# Fitting an antibody to a KTSC domain

This site mixes charged side chains, aromatic rings and exposed backbone across helices, strands and loops. A binder must cover the oily parts while compensating the polar groups for the water they lose. The target is a KTSC domain-containing protein from a Verrucomicrobiota bacterium, and the binder is an antibody Fv. All structures here are computed models, and their binding effects are predicted rather than measured.

Target: MNMYAHPVKLAAVDAEMFESVGYVDGSRSLFIKFRNAPALCFEKVPRFRYQGLLAAPRKDAYYKTFIKDQFIAKAVEFPAAG

Starting design: VH: QVQLVQSGAEVKKPGSSVKVSCKASGGDFDYLLISWVRQAPGQGLEWMGWIIIQDGETNYAQKFQGRVIITADESSNTAYMELNSLKSEDTAVYYCAKRLDDDDDDPQDPSSVIFGIWGQGTMVTVSS VL: DIVLTQTPLSLPVSLGDQASISCRSSQSFQNSYAYNRLHWYLQKPGQSPKLLIYKVSNRASGVPDRFSGSGSGTDFTLKISRVEAEDLGVYFCSQPLLGNRYTFGAGTKLELK

Folding the sequences together gives this model.
């Protein structure tokens, strides 16, 4: 499946390392747009990890613990808005 | 300074179990991931598994699945490693280790997990 | 699983010698945006392992500049420009895997001739 064939909705978040996150159920892809680094798509991420990231009181710590070193990731570029 | 202090040496008979403790102190942790690594005499290092103390989530090396149980007490920041059905081949020094978080300003380097802090080791001798 | 093969397993030296230790991984472990994820630890006699070099070439805090690491892909090298008595011990390479899992090389014992 081409994981970049569908628009992903990004939700703004209150984190120091990243500004927004999005999740695509069909491909189980977690997208993270970082403030000072290229965006990443993490592969085969269970939805509860996305939900946990959104709910975590310290999202940077959650990312570093449960996402960063848990899943294969690829650099991605989002289409220009509009 | 973060320190890991382990319980003392143990002598066990084959078929029994051992439970080694590892207490973390000197830090303030959102999530504390403790790994267990063993070293048989004159041999290399062998990763056994980890626990996140705050939520009890574990991950075990396949070799030890079914024999190792890693638990935690969040109130004391202590992890425990229990190894069951001991054999003479389980004679080893057992270490706990914590990843070093100082090099975590790169959000995209998934390889930044390194064992920067080690317990002093616990010798477990299994003999008949 | 990734297998790390260290050579030599024993490296006899005289103090002041240059030493070189090799670590080869069975496959490259680099994510698509990735840095090499190979680390080196030193275990001195009677002590716990101690981080020496991380991410191939970065010296850990307090590690003298006579230690250097290099390599990429599957082939990595640790060099000591002039061996001192405090450098004796066993050197392990290590590569973290997804899920915060780990593998270690078998070790290279640096010892006096």
């Amino acid at each position: 499946m081409n994981m970049y064939a569908h628009p992903v909705k990004l939700a703004a978040v209150d984190a120091e390392m990243f500004e927004s996150v999005g999740y695509v159920d069909g491909s189980r892809s977690l997208f993270i747009k970082f403030r000072n680094a290229p965006a990443l798509c993490f592969e085969k991420v269970p939805r509860f990890r996305y939900q946990g990231l959104l709910a975590a009181p310290r999202k940077d710590a959650y990312y570093k613990t449960f996402i960063k070193d848990q899943f294969i990731a690829k650099a991605v570029e989002f289409p220009a808005a509009g | 300074q973060v320190q890991l202090v382990q319980s003392g040496a143990e002598v066990k008979k084959p078929g029994s179990s051992v439970k080694v403790s590892c207490k973390a102190s000197g830090g303030d942790f959102d999530y504390l991931l403790i790994s267990w690594v063993r070293q048989a005499p004159g041999q290399g290092l062998e990763w056994m598994g980890w626990i996140i103390i705050q939520d009890g989530e574990t991950n075990y090396a396949q070799k030890f699945q079914g024999r190792v149980i890693i638990t935690a007490d969040e109130s004391s920041n202590t992890a425990y490693m229990e190894l069951n059905s001991l054999k003479s081949e389980d004679t080893a020094v057992y270490y706990c280790a914590k990843r070093l978080d100082d090099d975590d300003d790169d959000p995209q380097d998934p390889s930044s997990v390194i064992f920067g802090i080690w317990g002093q080791g616990t010798m477990v001798t299994v003999s008949s | 699983d990734i297998v790390l093969t260290q050579t030599p397993l024993s490296l006899p030296v005289s103090l002041g010698d240059q030493a070189s230790i090799s670590c080869r991984s069975s496959q490259s472990f680099q994510n698509s945006y990735a840095y090499n994820r190979l680390h080196w630890y030193l275990q001195k006699p009677g002590q716990s392992p101690k981080l020496l070099i991380y991410k191939v070439s970065n010296r850990a805090s307090g590690v003298p500049d006579r230690f250097s690491g290099s390599g990429s892909g599957t082939d990595f090298t640790l060099k000591i420009s002039r061996v001192e008595a405090e450098d004796l011990g066993v050197y392990f390479c290590s590569q973290p895997l997804l899920g915060n899992r780990y593998t270690f090389g078998a070790g290279t014992k640096l010892e006096l001739k």

Numbering is sequential along each chain, and binder residues are labelled heavy or light.

## Round 1

Light Asn31 goes to Val and light Leu97 to Ser. The asparagine rests on target Ile72 and hydrogen-bonds to the Ala73 backbone; the leucine has no stable contact.

Predicted affinity seems about the same, so the starting design stays. Neither new residue holds the target, but heavy Ser111 gains a hydrogen bond to target Asp69. The asparagine's contacts may be dispensable or offset.

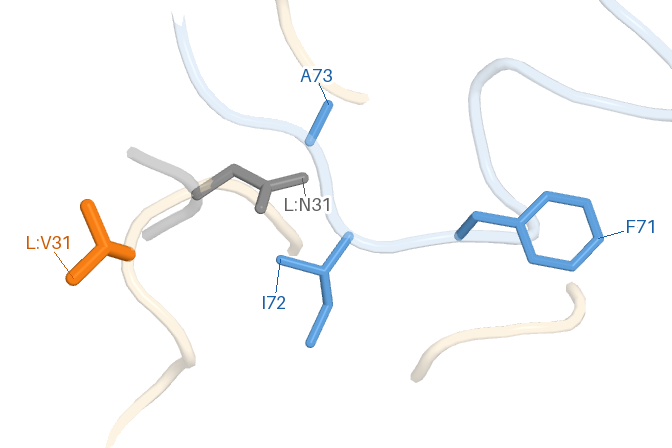
Light Asn31 (gray) to Val (orange), beside target Phe71, Ile72 and Ala73 (blue). Each close-up shows one of several predicted models, with close polar atoms joined by dashes; the text follows the consensus of the predictions, so the two can differ.

## Round 2

Heavy Val113, which lies against target Asp69, goes to Leu. Light Asn31, beside target Ile72 and Ala73, goes to Asp.

Our model estimates essentially unchanged binding, and neither substitution is kept. Leucine preserves the packing, while aspartate only grazes target Ile72. Heavy Ser111 again bonds to target Asp69, possibly compensating.

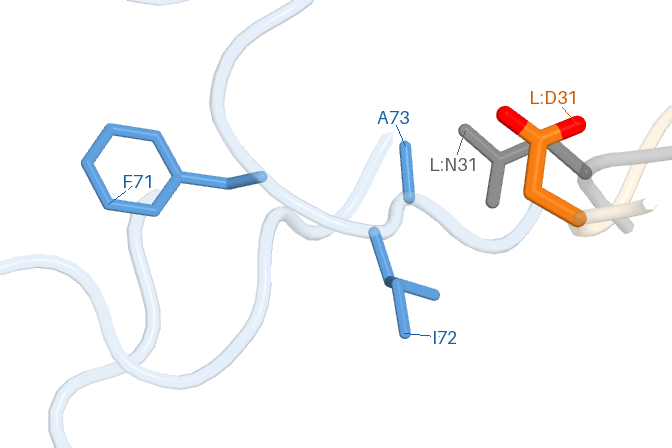
Light Asn31 to Asp, beside target Phe71, Ile72 and Ala73.

## Round 3

Heavy Asp30 goes to Gln and heavy Arg99 to Asn. The aspartate forms a salt bridge with target Arg58 and touches Ala61. The arginine hydrogen-bonds to target Thr65 and the Lys64 backbone.

Modelled binding appears greatly diminished, and the pair is dropped. The variant cannot be placed reliably, so its contacts are unknown. Losing the salt bridge, arginine's long reach, or both could be responsible.

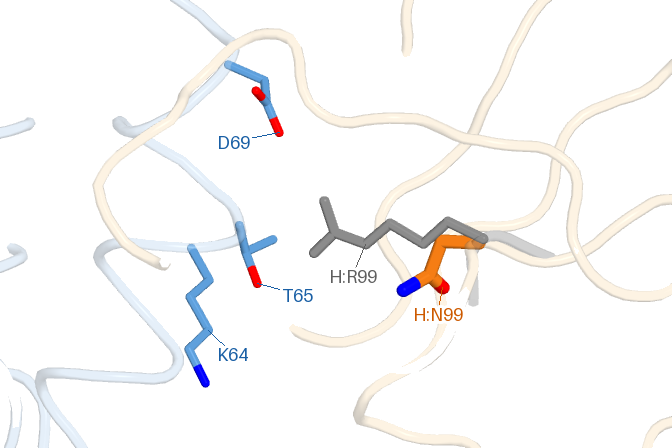
Heavy Arg99 to Asn, laid onto the earlier pose, near target Lys64, Thr65 and Asp69.

## Round 4

Heavy Asp30, the partner of target Arg58, goes to Tyr. Light Gly99, bonded backbone to backbone with target Asp69, goes to Asn.

This is an affinity-reducing change in the model and is discarded. Tyrosine touches and hydrogen-bonds to target Arg58 but cannot match its charge, and the asparagine's backbone bonds to target Gln70 instead. Neutral contacts may be a poor exchange for the salt bridge, though either substitution could contribute.

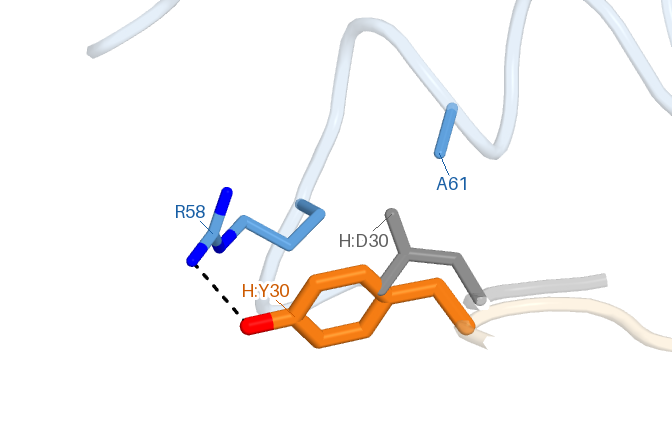
Heavy Asp30 to Tyr, with target Arg58 and Ala61.

## Round 5

Heavy Asp104, which has no lasting contact, goes to Glu. Heavy Ser112, which brushes target Lys68 and Asp69, goes to Thr.

Modelling suggests that the binder roughly retains its affinity, and the starting design stays. Neither new residue engages the target. Heavy Asp106 loses its backbone bond to target Lys68, but these conservative substitutions seem to matter little overall.

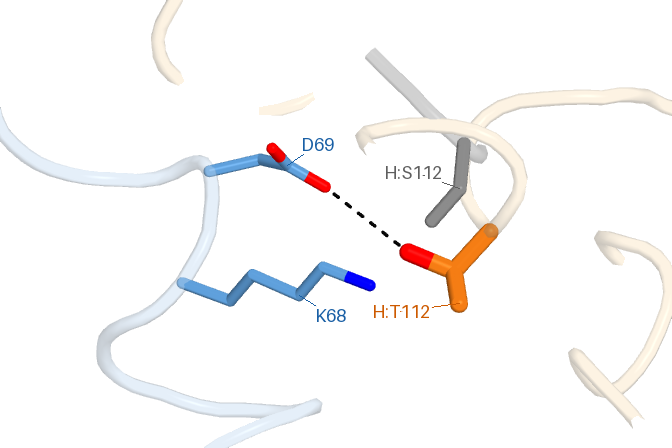
Heavy Ser112 to Thr, near target Lys68 and Asp69.

## Round 6

Light Leu98 goes to Glu and light Asn100 to His. The leucine covers target Gln70, Phe71 and Ile72; the asparagine skims target Thr65, Asp69 and Gln70.

Predicted affinity is lower than for the best design so far, so both are dropped. Histidine hydrogen-bonds to target Gln70 and the Thr65 backbone, but glutamate hardly reaches the leucine's patch, and light Gly99 loses its backbone bond. Putting a charge where hydrophobic packing was is a plausible cost.

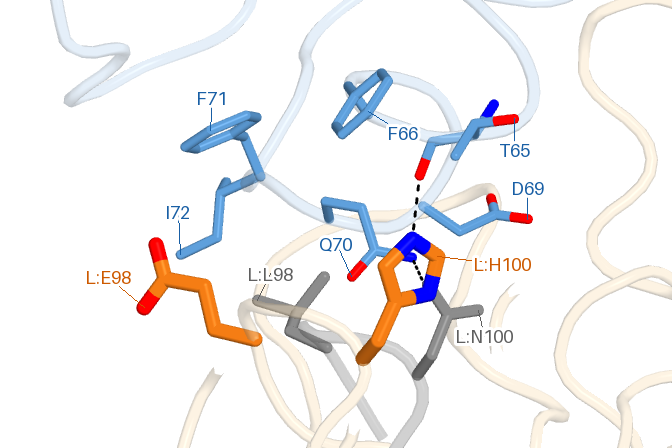
Light Leu98 to Glu and Asn100 to His, with target Thr65, Gln70, Phe71 and Ile72.

## Round 7

Heavy Pro110, in faint contact with target Lys68 and Asp69, goes to Gly. Light Tyr102, with no stable contact, goes to Thr.

Our model estimates that the pair boosts binding, and both carry forward. Their own contacts are unchanged. Elsewhere, light Asn31 and Asn100 gain bonds to the target backbone at Phe71 and Thr65 respectively, while heavy Arg99 loses its bond to target Lys64. Removing proline's ring may let the loop settle differently, but neither substitution is tested alone.

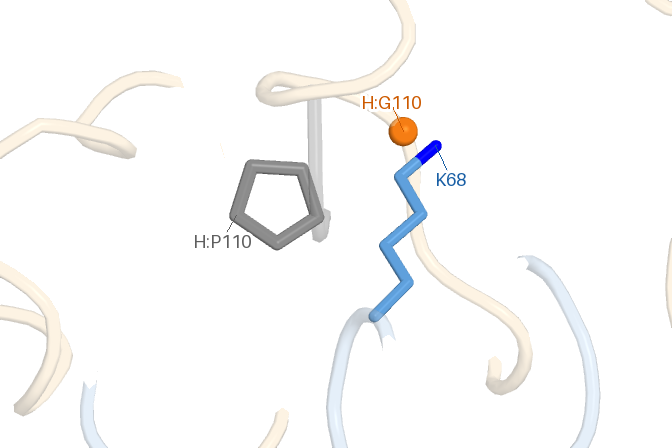
Heavy Pro110 to Gly near target Lys68, with the old binder laid onto the new pose.

## Round 8

Heavy Gln108 goes to Leu, heavy Gly110 to Ser and light Asn31 to Ser. The glutamine lies on target Phe34, Ala37 and Leu40 and bonds to the Pro38 backbone. The glycine grazes target Lys68 and Asp69, and the asparagine holds target Phe71 through Ala73.

Computed binding appears about unaffected, and none is kept. Leucine trades the hydrogen bond for packing against target Pro38, heavy Ser110 bonds to target Asp69, and light Ser31 nearly lets go. Gains and losses may cancel.

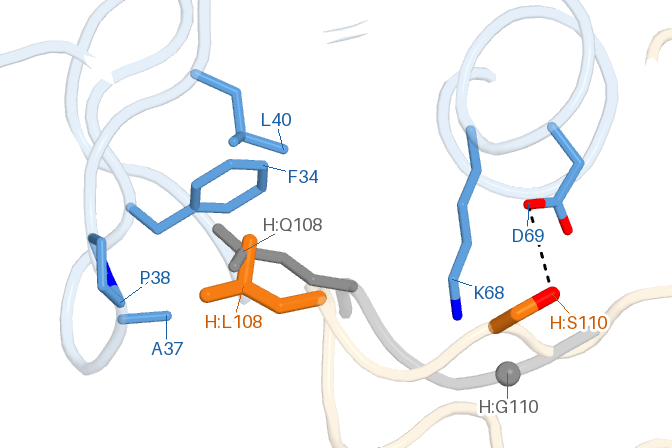
Heavy Gln108 to Leu and Gly110 to Ser, with target Phe34, Pro38, Leu40 and Asp69.

## Round 9

Heavy Leu33 goes to Phe, heavy Glu57 to Ser and light Pro96 to Ser. Only the glutamate has a steady contact, a salt bridge with target Arg49.

The combination is predicted to enhance affinity and becomes the best design so far. The new residues touch the target lightly at most. However, heavy Asp55 takes over the salt bridge and heavy Trp50 settles against target Gln70, while light Asn31 loses its contacts. The benefit may be indirect and cannot be assigned to one substitution.

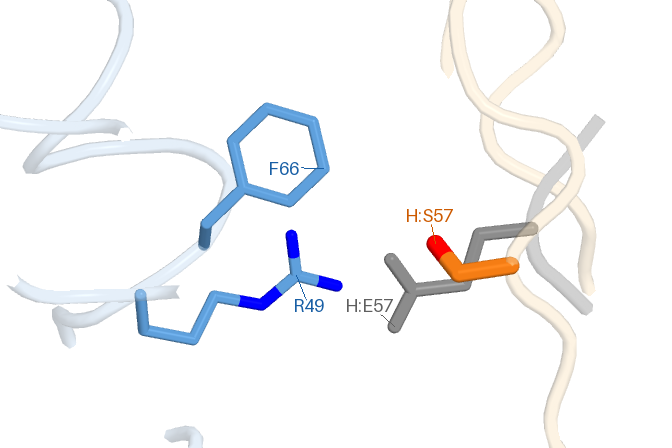
Heavy Glu57 to Ser, with target Arg49 and Phe66.

## Round 10

Heavy Tyr31 goes to Asp, heavy Pro107 to Gly and light Tyr33 to His. Heavy Tyr31 covers target Ala61, Tyr62, Thr65 and Phe66. The proline meets target Met17 and Phe34, its backbone bonding to Tyr63. Light Tyr33 lies on target Leu40 and Ala73.

Modelling suggests a large loss of affinity, and the variant is discarded. No dependable pose emerges. Stripping hydrophobic surface from several patches at once is the likely cause, though their shares are unknown.

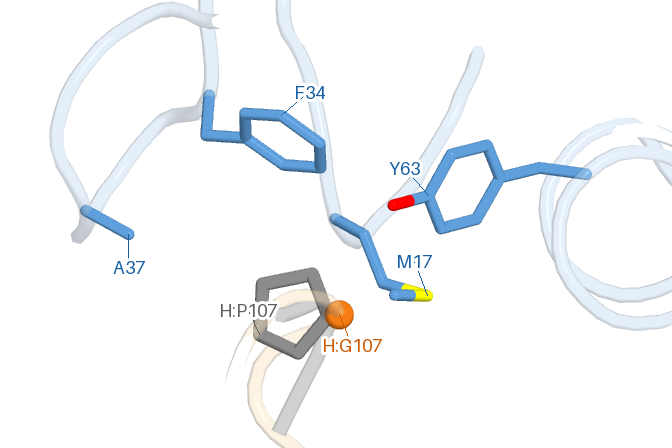
Heavy Pro107 to Gly, with target Met17, Phe34, Ala37 and Tyr63.

## Round 11

Heavy Arg99, which touches and hydrogen-bonds to target Thr65, goes to Lys. Light Gly99, the backbone partner of target Asp69, also goes to Lys.

The variant's predicted affinity is lower, and it is set aside. Light Lys99 keeps the backbone bond, but heavy Lys99 only brushes target Lys64, and heavy Ser112 loses its bonds to target Asp69. Positive charge alone may not replace arginine's branched hydrogen-bonding group, though the added bulk at light 99 could also matter.

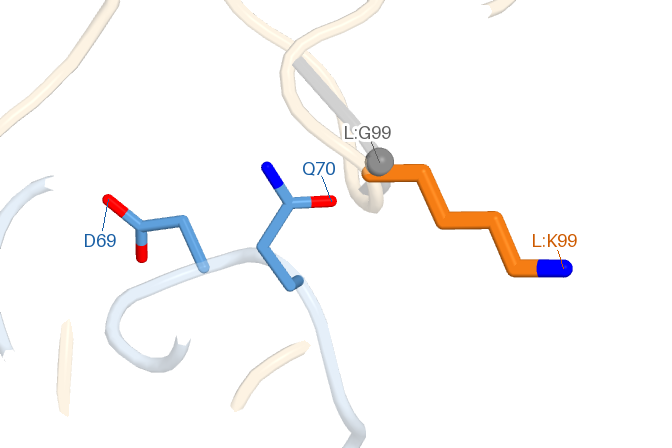
Light Gly99 to Lys, beside target Asp69 and Gln70.

## Round 12

Heavy Trp50, resting on target Gln70, goes to Leu. Heavy Ser57, which skims target Arg49 and Phe66, goes to Tyr.

Our model estimates sharply diminished binding, so neither is kept. Tyrosine hydrogen-bonds to target Gln70, but leucine makes no lasting contact, and heavy Asp30 and Arg99 lose some packing. The broad tryptophan ring may support the interface, or tyrosine may crowd it.

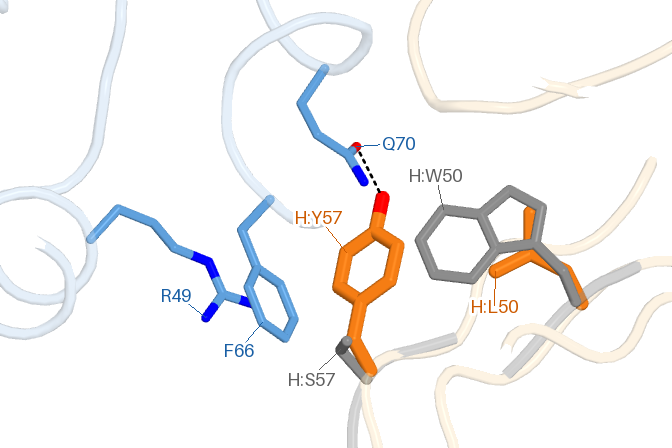
Heavy Trp50 to Leu and Ser57 to Tyr, with target Arg49, Phe66 and Gln70.

## Round 13

Heavy Ile52 goes to Leu, heavy Asp102 to Leu and heavy Ser111 to Tyr. The isoleucine sits on target Thr65 and Phe66; the others graze target Lys64 and Asp69 respectively.

Binding appears diminished in the model, and all are dropped. Heavy Leu52 keeps only target Phe66, heavy Leu102 is disengaged, and the tyrosine's backbone bonds to target Asp69. The heavy Trp50 packing and heavy Asp55 salt bridge gained in round 9 disappear, which may explain the decline.

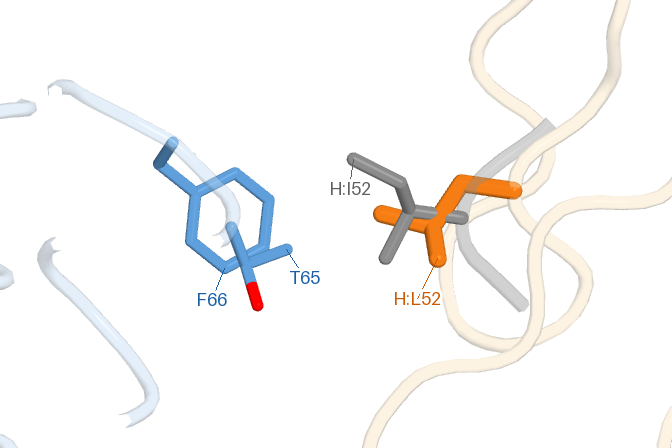
Heavy Ile52 to Leu, with target Thr65 and Phe66.

## Round 14

Heavy Gly110 goes to Pro, heavy Ser111 to Asn and light Tyr35 to Leu. Both heavy residues brush target Asp69, the glycine also Lys68; the tyrosine has no stable contact.

The change is predicted to reduce affinity and is not kept. Asparagine meets target Lys68 and bonds through its backbone to Asp69, while proline and leucine add nothing directly. Despite gains elsewhere, heavy Arg99 releases target Thr65. Together with round 7, this suggests that proline constrains the loop unfavorably.

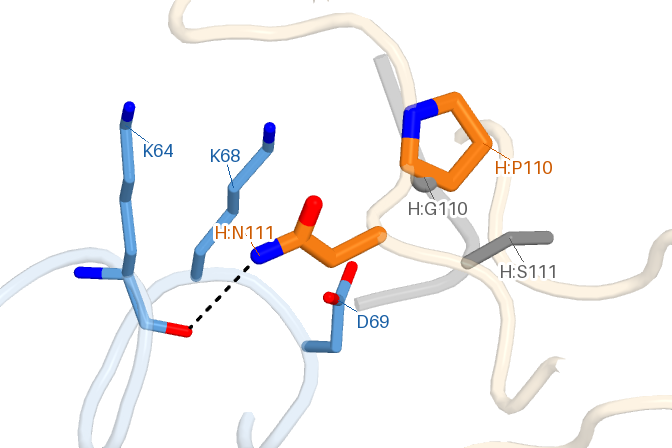
Heavy Gly110 to Pro and Ser111 to Asn, near target Lys64, Lys68 and Asp69.

## Round 15

Heavy Asp55 goes to Val, heavy Asp109 to Met and light Ser32 to Leu. Heavy Asp55 pairs with target Arg49 and touches Phe66. The heavy Asp109 backbone bonds to target Lys68, and the serine skims target Ala73.

Modelling suggests that the binder loses affinity, so the best design so far stands. Valine keeps the packing without the salt bridge, while methionine and leucine make only glancing contact. Removing acids near the target's basic residues is a likely cost.

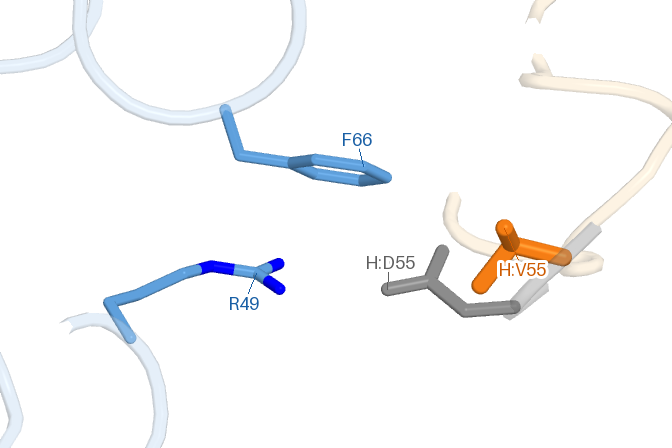
Heavy Asp55 to Val, with target Arg49 and Phe66.

## Round 16

Heavy Ser112 goes to Gly and light Leu97 to Gln. The serine now hydrogen-bonds to target Asp69 and the Lys68 backbone; the leucine grazes target Asp69.

Predicted affinity is higher, and both are kept. Glycine retains only a backbone bond to target Asp69, and glutamine remains peripheral. Heavy Asp109 exchanges its backbone bond for a salt bridge with target Lys68, heavy Pro107 settles against target Tyr63, and heavy Arg99 regains the target Lys64 backbone. Glycine may let the loop seat better, though glutamine could contribute.

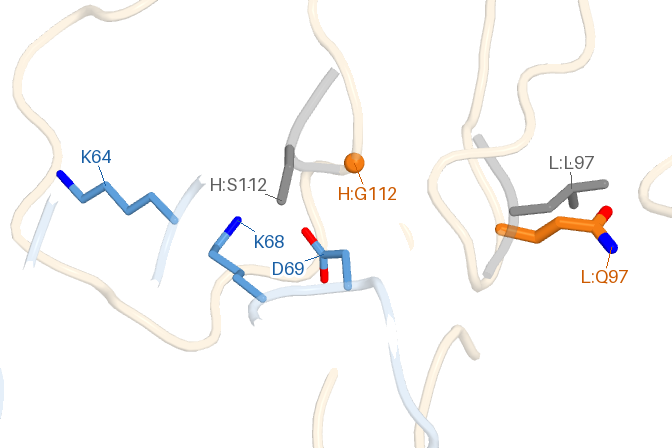
Heavy Ser112 to Gly and light Leu97 to Gln, near target Lys64, Lys68 and Asp69.

## The resulting design

The best design overall comes from round 16. It carries heavy Leu33 to Phe, Glu57 to Ser, Pro110 to Gly and Ser112 to Gly, with light Pro96 to Ser, Leu97 to Gln and Tyr102 to Thr. Its predicted binding is far better than the starting design's, and its interface is modelled with confidence.

Final design: VH: QVQLVQSGAEVKKPGSSVKVSCKASGGDFDYLFISWVRQAPGQGLEWMGWIIIQDGSTNYAQKFQGRVIITADESSNTAYMELNSLKSEDTAVYYCAKRLDDDDDDPQDGSGVIFGIWGQGTMVTVSS VL: DIVLTQTPLSLPVSLGDQASISCRSSQSFQNSYAYNRLHWYLQKPGQSPKLLIYKVSNRASGVPDRFSGSGSGTDFTLKISRVEAEDLGVYFCSQSQLGNRTTFGAGTKLELK

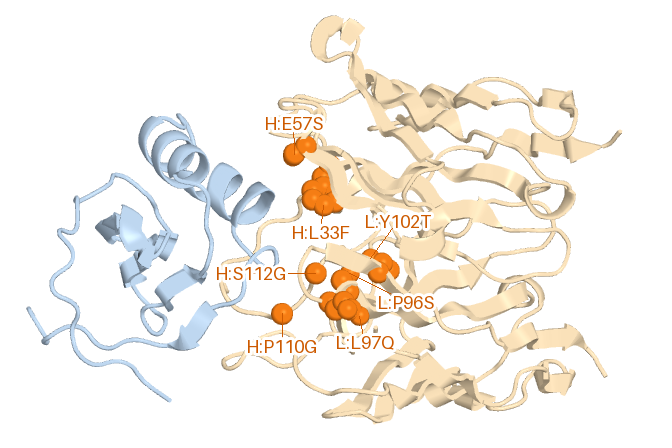
The final complex, with the target pale blue, the binder pale orange and the changed side chains as orange spheres.

## What this target wants

The predictions favor acids at heavy 30, 55 and 109, facing target Arg58, Arg49 and Lys68 respectively, and arginine at heavy 99 to reach target Lys64 and Thr65. They also favor rings and hydrophobic side chains: heavy Tyr31 and Ile52 on the target helix around Phe66, heavy Pro107 on target Met17 and Phe34, light Tyr33 on target Leu40, and heavy Trp50 and light Leu98 around target Gln70.

Near target Lys68 and Asp69, small residues are favored: glycine at heavy 112 and light 99, and glycine or serine at heavy 110. Light 31 appears tolerant, and heavy 108 accepts glutamine or leucine. The predicted gains come with changes beside the main contacts, apparently by improving how those contacts sit.

Since substitutions are always tested in groups, each preference is an inference. On that basis, avoid neutralizing heavy Asp30 or Asp55, shrinking or charging the hydrophobic contacts, replacing heavy Arg99, and restoring proline at heavy 110.